A tyrosine set among acidic side chains marks the helical binding site on the target, a hemerythrin-like domain-containing protein from Burkholderiales. The binder is a 123-residue nanobody. All structures and outcomes described here are model predictions, and none has been measured experimentally.

Target sequence: MPNIPKWSHSLSVRNPRLDEQHIILIELSKELVELVARGPSTDEPIHRLLKEFSDYARRHDELEEGLLAANDCPTLAEHRRVHRAAEAELDRWMASASTESLDRKALVAYFQGWMEHHLTETDMPVSGYMHD

Starting nanobody sequence: EVQLLESGGGEVQPGGSLRLSCAASGFTIGERAMSWYRQAPGKQREWVSTIFRRGVKLYAESVKGRFTISRDNAKNTLYLQMSSLRAEDTAVYYCARNKYRYDIRDPDGIDVWGQGTLVTVKP

In silico complex, binder last:
């Protein structure tokens, strides 16, 4: 069952800057799950944290894609498509939160799997192209 | 008012040890990522170490194995334990509170700085 991982060096993509950004994303994901568990009376605080996560994830994705491009990663286009799809999913979550129609259980399930999908399934297969 | 106040700096021989403290007020230290930076004479301020909210610790390569970041949430205080000090560790050391959404090594990603405490390692 996917869950938000505790950081360890086994999750490294061997780029210290990207690793640090992954730690920040893990921390934000855990904050979001904890916030939902506290049961806020409106979706507003969840929307704010979703926006923080989404803004940071976009900047992170841009750095990854820049490194992959500079290192001639042969699957860069697929990597970009995966990033755009994940960003669109976050936009849909934010829209739901902004209209007080958020499915909180589904959101928690999404974030419990987010980092494993991003790291294990998307980044680690191409980590050889993420060097500076 | 949010403030960070460093102490524990001083003069030390090579190979010696010091513990720096940073008392925080106006916010709860355990709710934020916190960092140490340092600035040697004539150089830019450089990142030394960060402790994240949930206890993950990162260090600059130059201090790994010699420095330990920690905090005491009950005292609202951040620490830097420095050992095996070298002349190149001579600097003013700053306690810093990290913003979200910035790289930890980017000083623009700091929203509160302390006043600094001087560490001098004799040549």
């Amino acid at each position: 069952m996917p869950n938000i991982p505790k950081w360890s060096h086994s999750l490294s993509v061997r780029n210290p800057r990207l690793d640090e950004q992954h730690i920040i994303l893990i921390e934000l994901s855990k904050e979001l799950v904890e916030l939902v568990a506290r049961g806020p009376s409106t979706d507003e605080p969840i929307h704010r944290l979703l926006k923080e996560f989404s803004d940071y994830a976009r900047r992170h994705d841009e750095l990854e894609e820049g490194l992959l491009a500079a290192n001639d990663c042969p699957t860069l286009a697929e990597h970009r498509r995966v990033h755009r799809a994940a960003e669109a999913e976050l936009d849909r979550w934010m829209a739901s939160a902004s209209t007080e129609s958020l499915d909180r259980k589904a959101l928690v399930a999404y974030f419990q799997g987010w980092m494993e999908h991003h790291l294990t399934e998307t980044d680690m297969p191409v980590s050889g192209y993420m060097h500076d | 008012e949010v403030q960070l106040l460093e102490s524990g700096g001083g003069e030390v021989q090579p190979g010696g040890s010091l513990r720096l403290s940073c008392a925080a007020s106006g916010f709860t230290i355990g709710e934020r990522a916190m960092s140490w930076y340092r600035q040697a004479p004539g150089k830019q301020r450089e990142w030394v170490s960060t402790i994240f909210r949930r206890g993950v610790k990162l260090y600059a390569e130059s201090v790994k194995g010699r420095f330990t970041i920690s905090r005491d949430n009950a005292k609202n205080t951040l620490y830097l334990q420095m050992s095996s000090l070298r002349a190149e560790d001579t600097a003013v050391y700053y306690c810093a509170r990290n913003k979200y959404r910035y790289d930890i090594r980017d000083p623009d990603g700091i929203d509160v700085w302390g006043q600094g405490t001087l560490v001098t390692v004799k040549p």

Initially, CDR2 residues R53 and R54 pair with target glutamates, while F52, V56 and L58 gather around target I23. CDR3 reaches from target R17 and E20 across to E52, Y56 and R59. Each step mutates the template, meaning the best design so far, and mutations always refer to the binder.

Step 1 introduces R101E, and predicted recognition of the target is poorer than in the template. In CDR3, R101 forms a salt bridge with target E52, lies against Y56 and makes a backbone hydrogen bond with R59. Glutamate may be repelled by E52, although the variant cannot be placed reliably enough to tell.

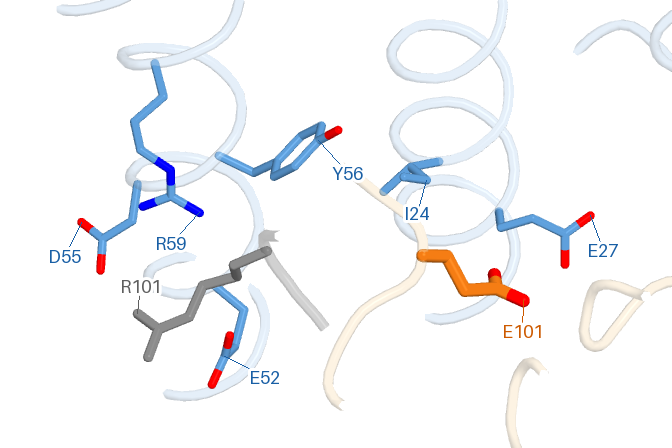
R101E is overlaid on the template pose, with the old side chain gray, the new one orange and target residues, including E52, Y56 and R59, blue. The close-ups each come from a single predicted structure, whose polar contacts are dashed; the text follows the consensus of the predictions, so the two can differ.

In step 2, the R54N variant is, by the model's reckoning, a far weaker binder than the template. Binder R54 rests on target K30 and bridges to E27 and E34. No dependable pose emerges, plausibly because asparagine lacks both the reach and the charge.

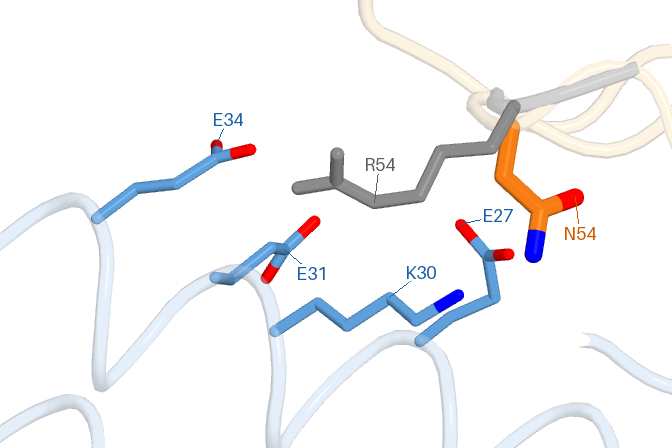
R54N is overlaid on the template pose beside target E27, K30, E31 and E34.

Under R101L/P107V in step 3, predicted affinity falls sharply and the binding mode becomes uncertain. Leucine cannot keep the salt bridge to target E52. Binder P107 has no lasting target contact but may shape CDR3, so either mutation could be responsible.

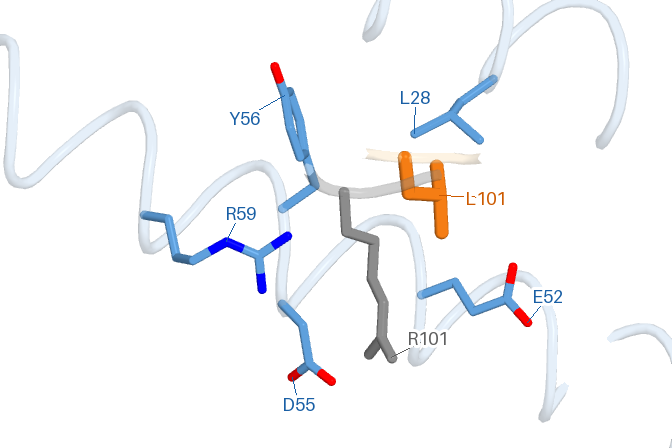
R101L is shown near target L28, E52, Y56 and R59.

With R105Y in step 4, modelled recognition is poorer than in the template. The CDR3 arginine lies against target E20 and pairs with its carboxylate. Losing that charge pair is a likely cost, though the position of the tyrosine is unresolved.

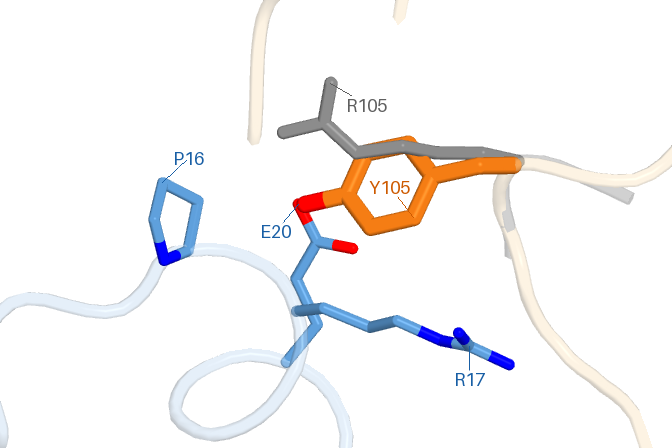
R105Y is superposed on the template pose near target P16, R17 and E20.

Step 5, R54L/R105D, gives a much weaker computed binder with no reliable pose. It removes the arginines that pair with target E27 and E34 and with E20, and the aspartate may also repel E20. These effects cannot be separated.

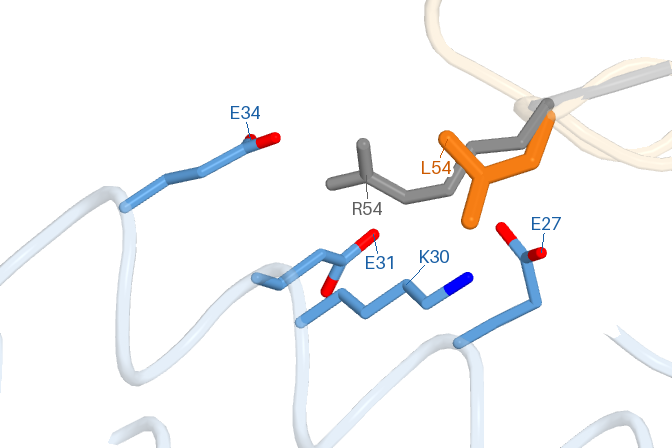
R54L is superposed on the template pose near target E27, K30 and E34.

Under Y100M/R101S/Y102F in step 6, expected affinity drops steeply. In CDR3, Y100 only grazes target E31, and Y102 is at the fringe of target I24 and Y56. Loss of the more engaged R101 is a plausible cause, but it is not isolated and the variant's placement is uncertain.

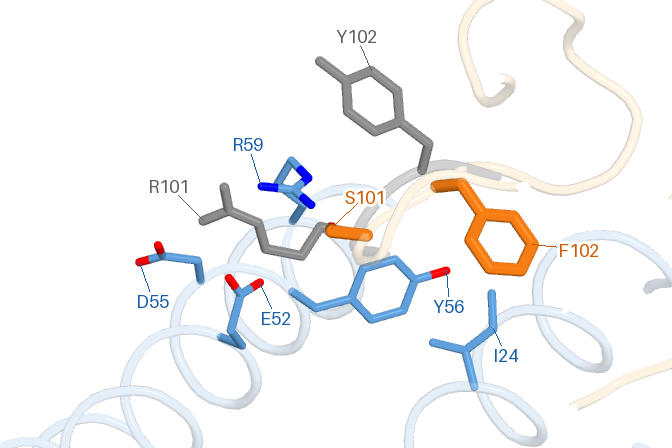
R101S and Y102F are laid onto the template pose by target I24, E52, Y56 and R59.

In the R101H variant of step 7, predicted recognition is far poorer than in the template. Histidine is shorter than arginine and mostly neutral, so it probably cannot sustain the pairing with target E52. No trustworthy pose is obtained.

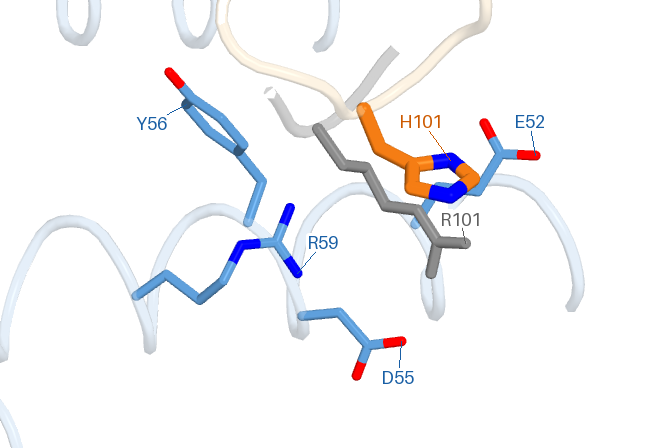
R101H is shown with target E52, D55, Y56 and R59.

Step 8 makes I104Y, which the model rates a weaker binder. CDR3 residue I104 sits against target E20, the partner of binder R105. A bulky ring might crowd this arrangement, but the variant is not positioned well enough to confirm it.

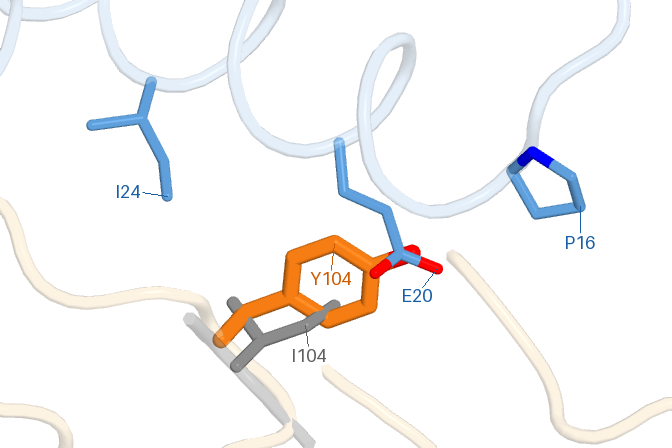
I104Y is overlaid on the template pose near target P16, E20 and I24.

Under G30S/Y102L/D103G in step 9, computed affinity moves far downward and the pose is undetermined. Binder G30, in CDR1, makes no persistent contact and Y102 only marginal ones, whereas D103 has a salt bridge to target R17 and a hydrogen bond to Q21. Glycine forfeits these and may loosen the loop, though its share of the loss is unknown.

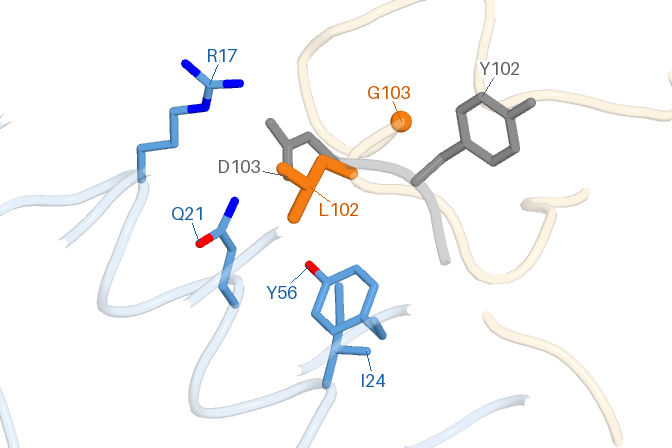
Y102L and D103G are laid onto the template pose by target R17, Q21, I24 and Y56.

With R101F in step 10, predicted recognition is much poorer, and the starting design remains the template. Phenylalanine cannot pair with target E52, and no settled pose is found. Charge alone does not explain this position, since glutamate costs less than either ring; shape may matter too.

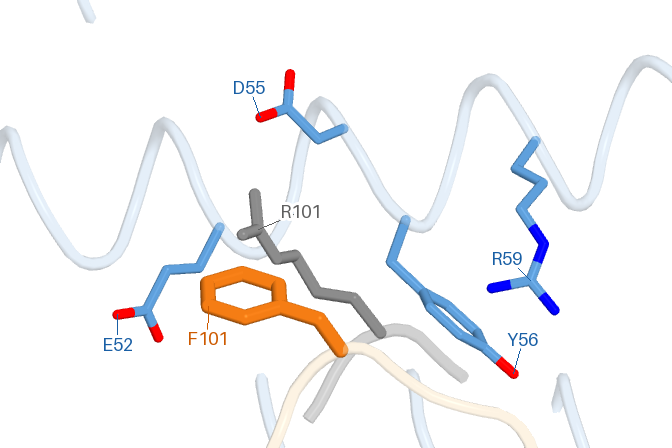
R101F is shown beside target E52, D55, Y56 and R59.

Step 11 introduces Y100G, giving a stronger predicted binder that becomes the template. The tyrosine only brushes target E31, and the glycine only brushes E52. Elsewhere, binder R101 gains a backbone hydrogen bond with target E52, L58 reaches target I24, and R54 comes close to the like-charged target K30. Binder F52 and V56 lose contact with target I23, and V56 also leaves target W7. Removing a large, little-used side chain may let CDR3 settle more favorably.

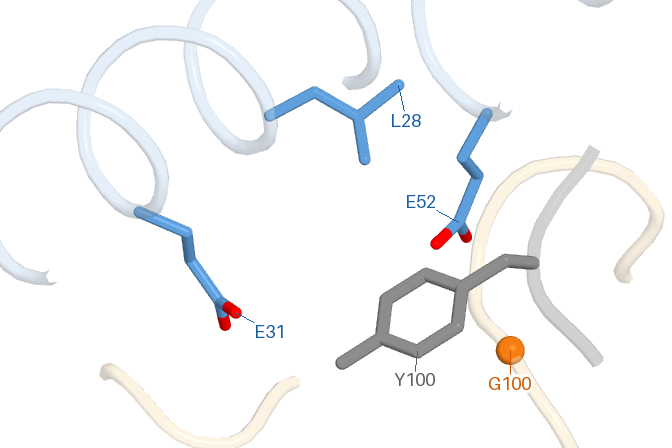
Y100G is shown near target L28, E31 and E52.

Under Y102V/I104R in step 12, modelled affinity declines greatly, with no credible pose. Binder Y102 now lies against target E52 and Y56, while I104 skims target E20 and I24. Valine may be too short to keep that packing, or arginine may fit poorly despite the acidic surroundings.

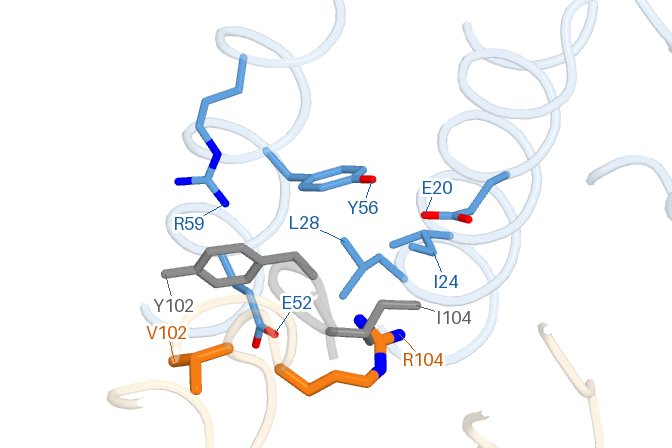
Y102V and I104R are overlaid on the template pose by target E20, I24, E52 and Y56.

In the F52Y/R53K/L58Q variant of step 13, predicted recognition is far poorer than in the template. The binder shifts, and its residue 52 moves from target I24 and E27 to E20 and I23. At position 53, a backbone hydrogen bond with target E27 replaces the salt bridge to E31, and Q58 keeps target I23 but loses E20 and I24. Binder R54 also trades its salt bridge to E27 for a backbone hydrogen bond. Lost charge pairing and poorer hydrophobic cover probably outweigh the packing that binder V56 regains.

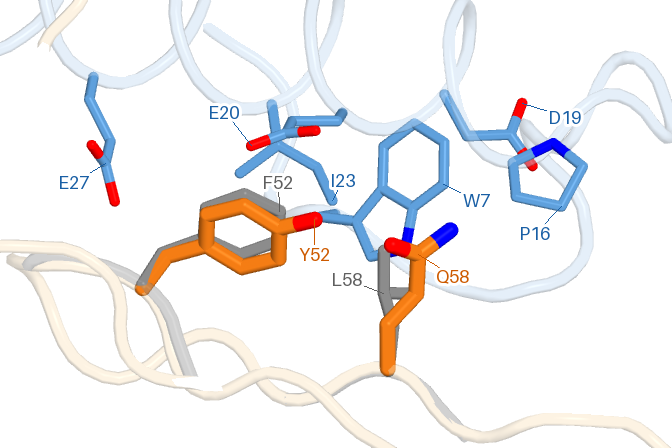
L58Q and F52Y are shown near target E20, I23 and E27, with the template laid onto the new pose.

Step 14, R54W/G100T/R105K, yields a weaker binder by the model's estimate. Binder W54 spreads over target E27, K30, E31 and E34 and makes a backbone hydrogen bond with E27, but lacks the arginine's salt bridges. Binder T100 stays marginal to target E52, and K105 preserves the bridge to E20. Binder R53 loses its bridge to E31, and L58 leaves target I23 and I24. The contacts point to disruption of CDR2, although no mutation is isolated.

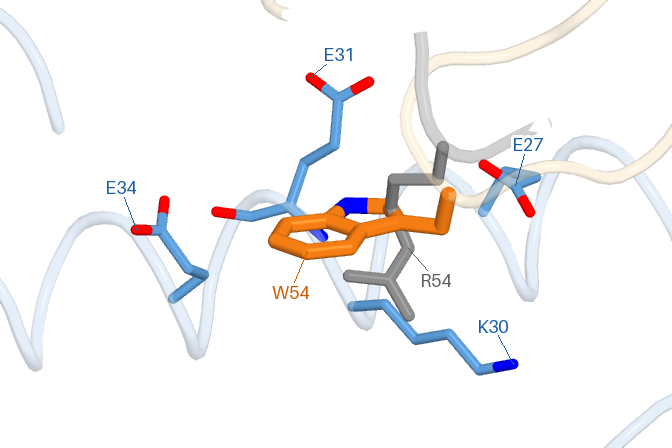
R54W is shown against target E27, K30, E31 and E34.

Under F52L/L58F/R101V in step 15, predicted affinity moves upward, and all three mutations join Y100G in the template. The pose changes, yet L52 retains target I24 and E27, and F58 retains target E20, I23 and I24. Binder R101, which before this step bridges to target E31 and E52, gives way to a valine lying against D55 and R59, with a backbone hydrogen bond to R59. Binder D103 pairs with target R17 but also nears the like-charged E20. Binder R53 picks up the salt bridge to E52, which may explain why R101 is dispensable in this combination.

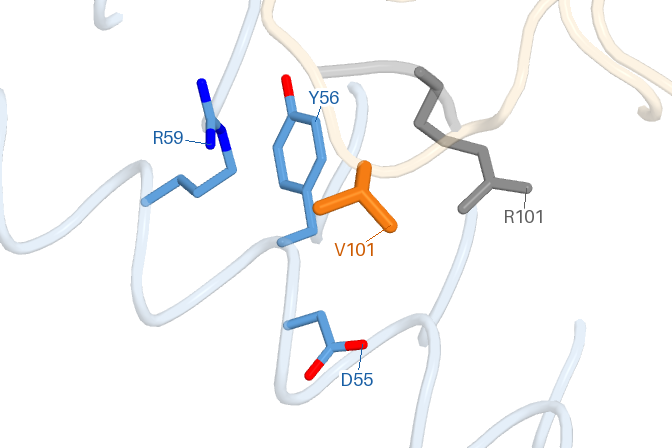
R101V is shown near target D55, Y56 and R59, with the previous template laid onto the new pose.

With A33V/Y102L in step 16, modelled recognition improves over the template, and both mutations are kept. Position 33, in CDR1, has no steady contact before or after. Binder Y102 rests on target R59, whereas L102 meets both Y56 and R59. Neighboring V101 gives up target D55 and the hydrogen bond with R59 to reach I24 and L28. Binder L52 leaves target I24, and R54 adds packing against target E34. Better nesting of CDR3 on nonpolar surface is a reasonable explanation, though V33 may contribute indirectly.

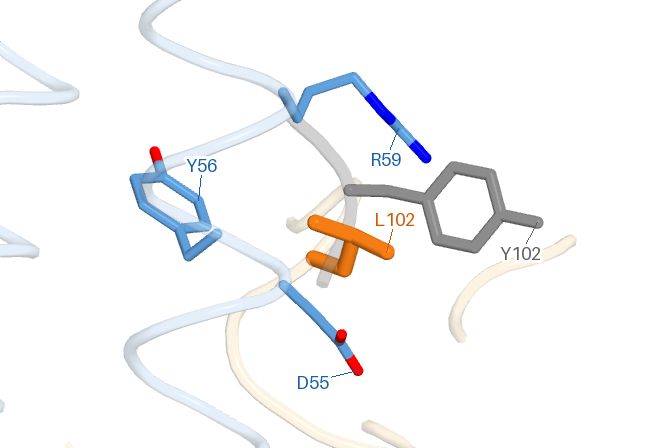
Y102L is shown beside target D55, Y56 and R59.

The best design overall is A33V/F52L/L58F/Y100G/R101V/Y102L. It is predicted to bind far better than the starting nanobody, and its interface is modelled with confidence.

Final sequence: EVQLLESGGGEVQPGGSLRLSCAASGFTIGERVMSWYRQAPGKQREWVSTILRRGVKFYAESVKGRFTISRDNAKNTLYLQMSSLRAEDTAVYYCARNKGVLDIRDPDGIDVWGQGTLVTVKP

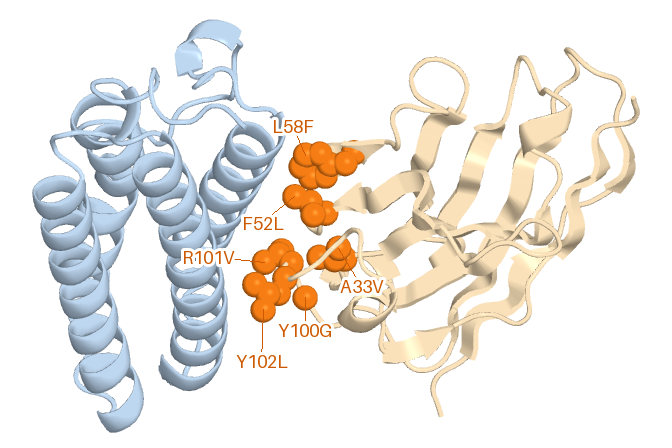
The whole final complex is shown with the target pale blue, the binder pale orange and side chains that differ from the start as orange spheres.

Against this target, the predictions favor positive side chains on the glutamates and nonpolar ones on the surface between them. Binder R53 pairs with target E31 and E52, R54 with E27 and E34, and R105 with E20. Lysine at 105 keeps that bridge, but is seen only in a variant predicted to be weaker. Binder D103 supplies the opposite charge for target R59.

For packing, the favored combination places binder F58 over target I23 and I24, and L52 and V56 against target E27. In CDR3, it uses glycine at 100, a compact valine at 101 against target I24, L28, E52 and Y56, and leucine at 102 against Y56 and R59. Of the retained mutations, only Y100G is tested alone, so the others are supported as groups.

The predictions disfavor neutral residues at binder position 54, loss of the positive charge at 105, tyrosine at 104 and rings at 101. Replacing R101 is favored only in a design where another arginine takes over target E52, which suggests keeping a positive partner for that glutamate as the loops are repacked.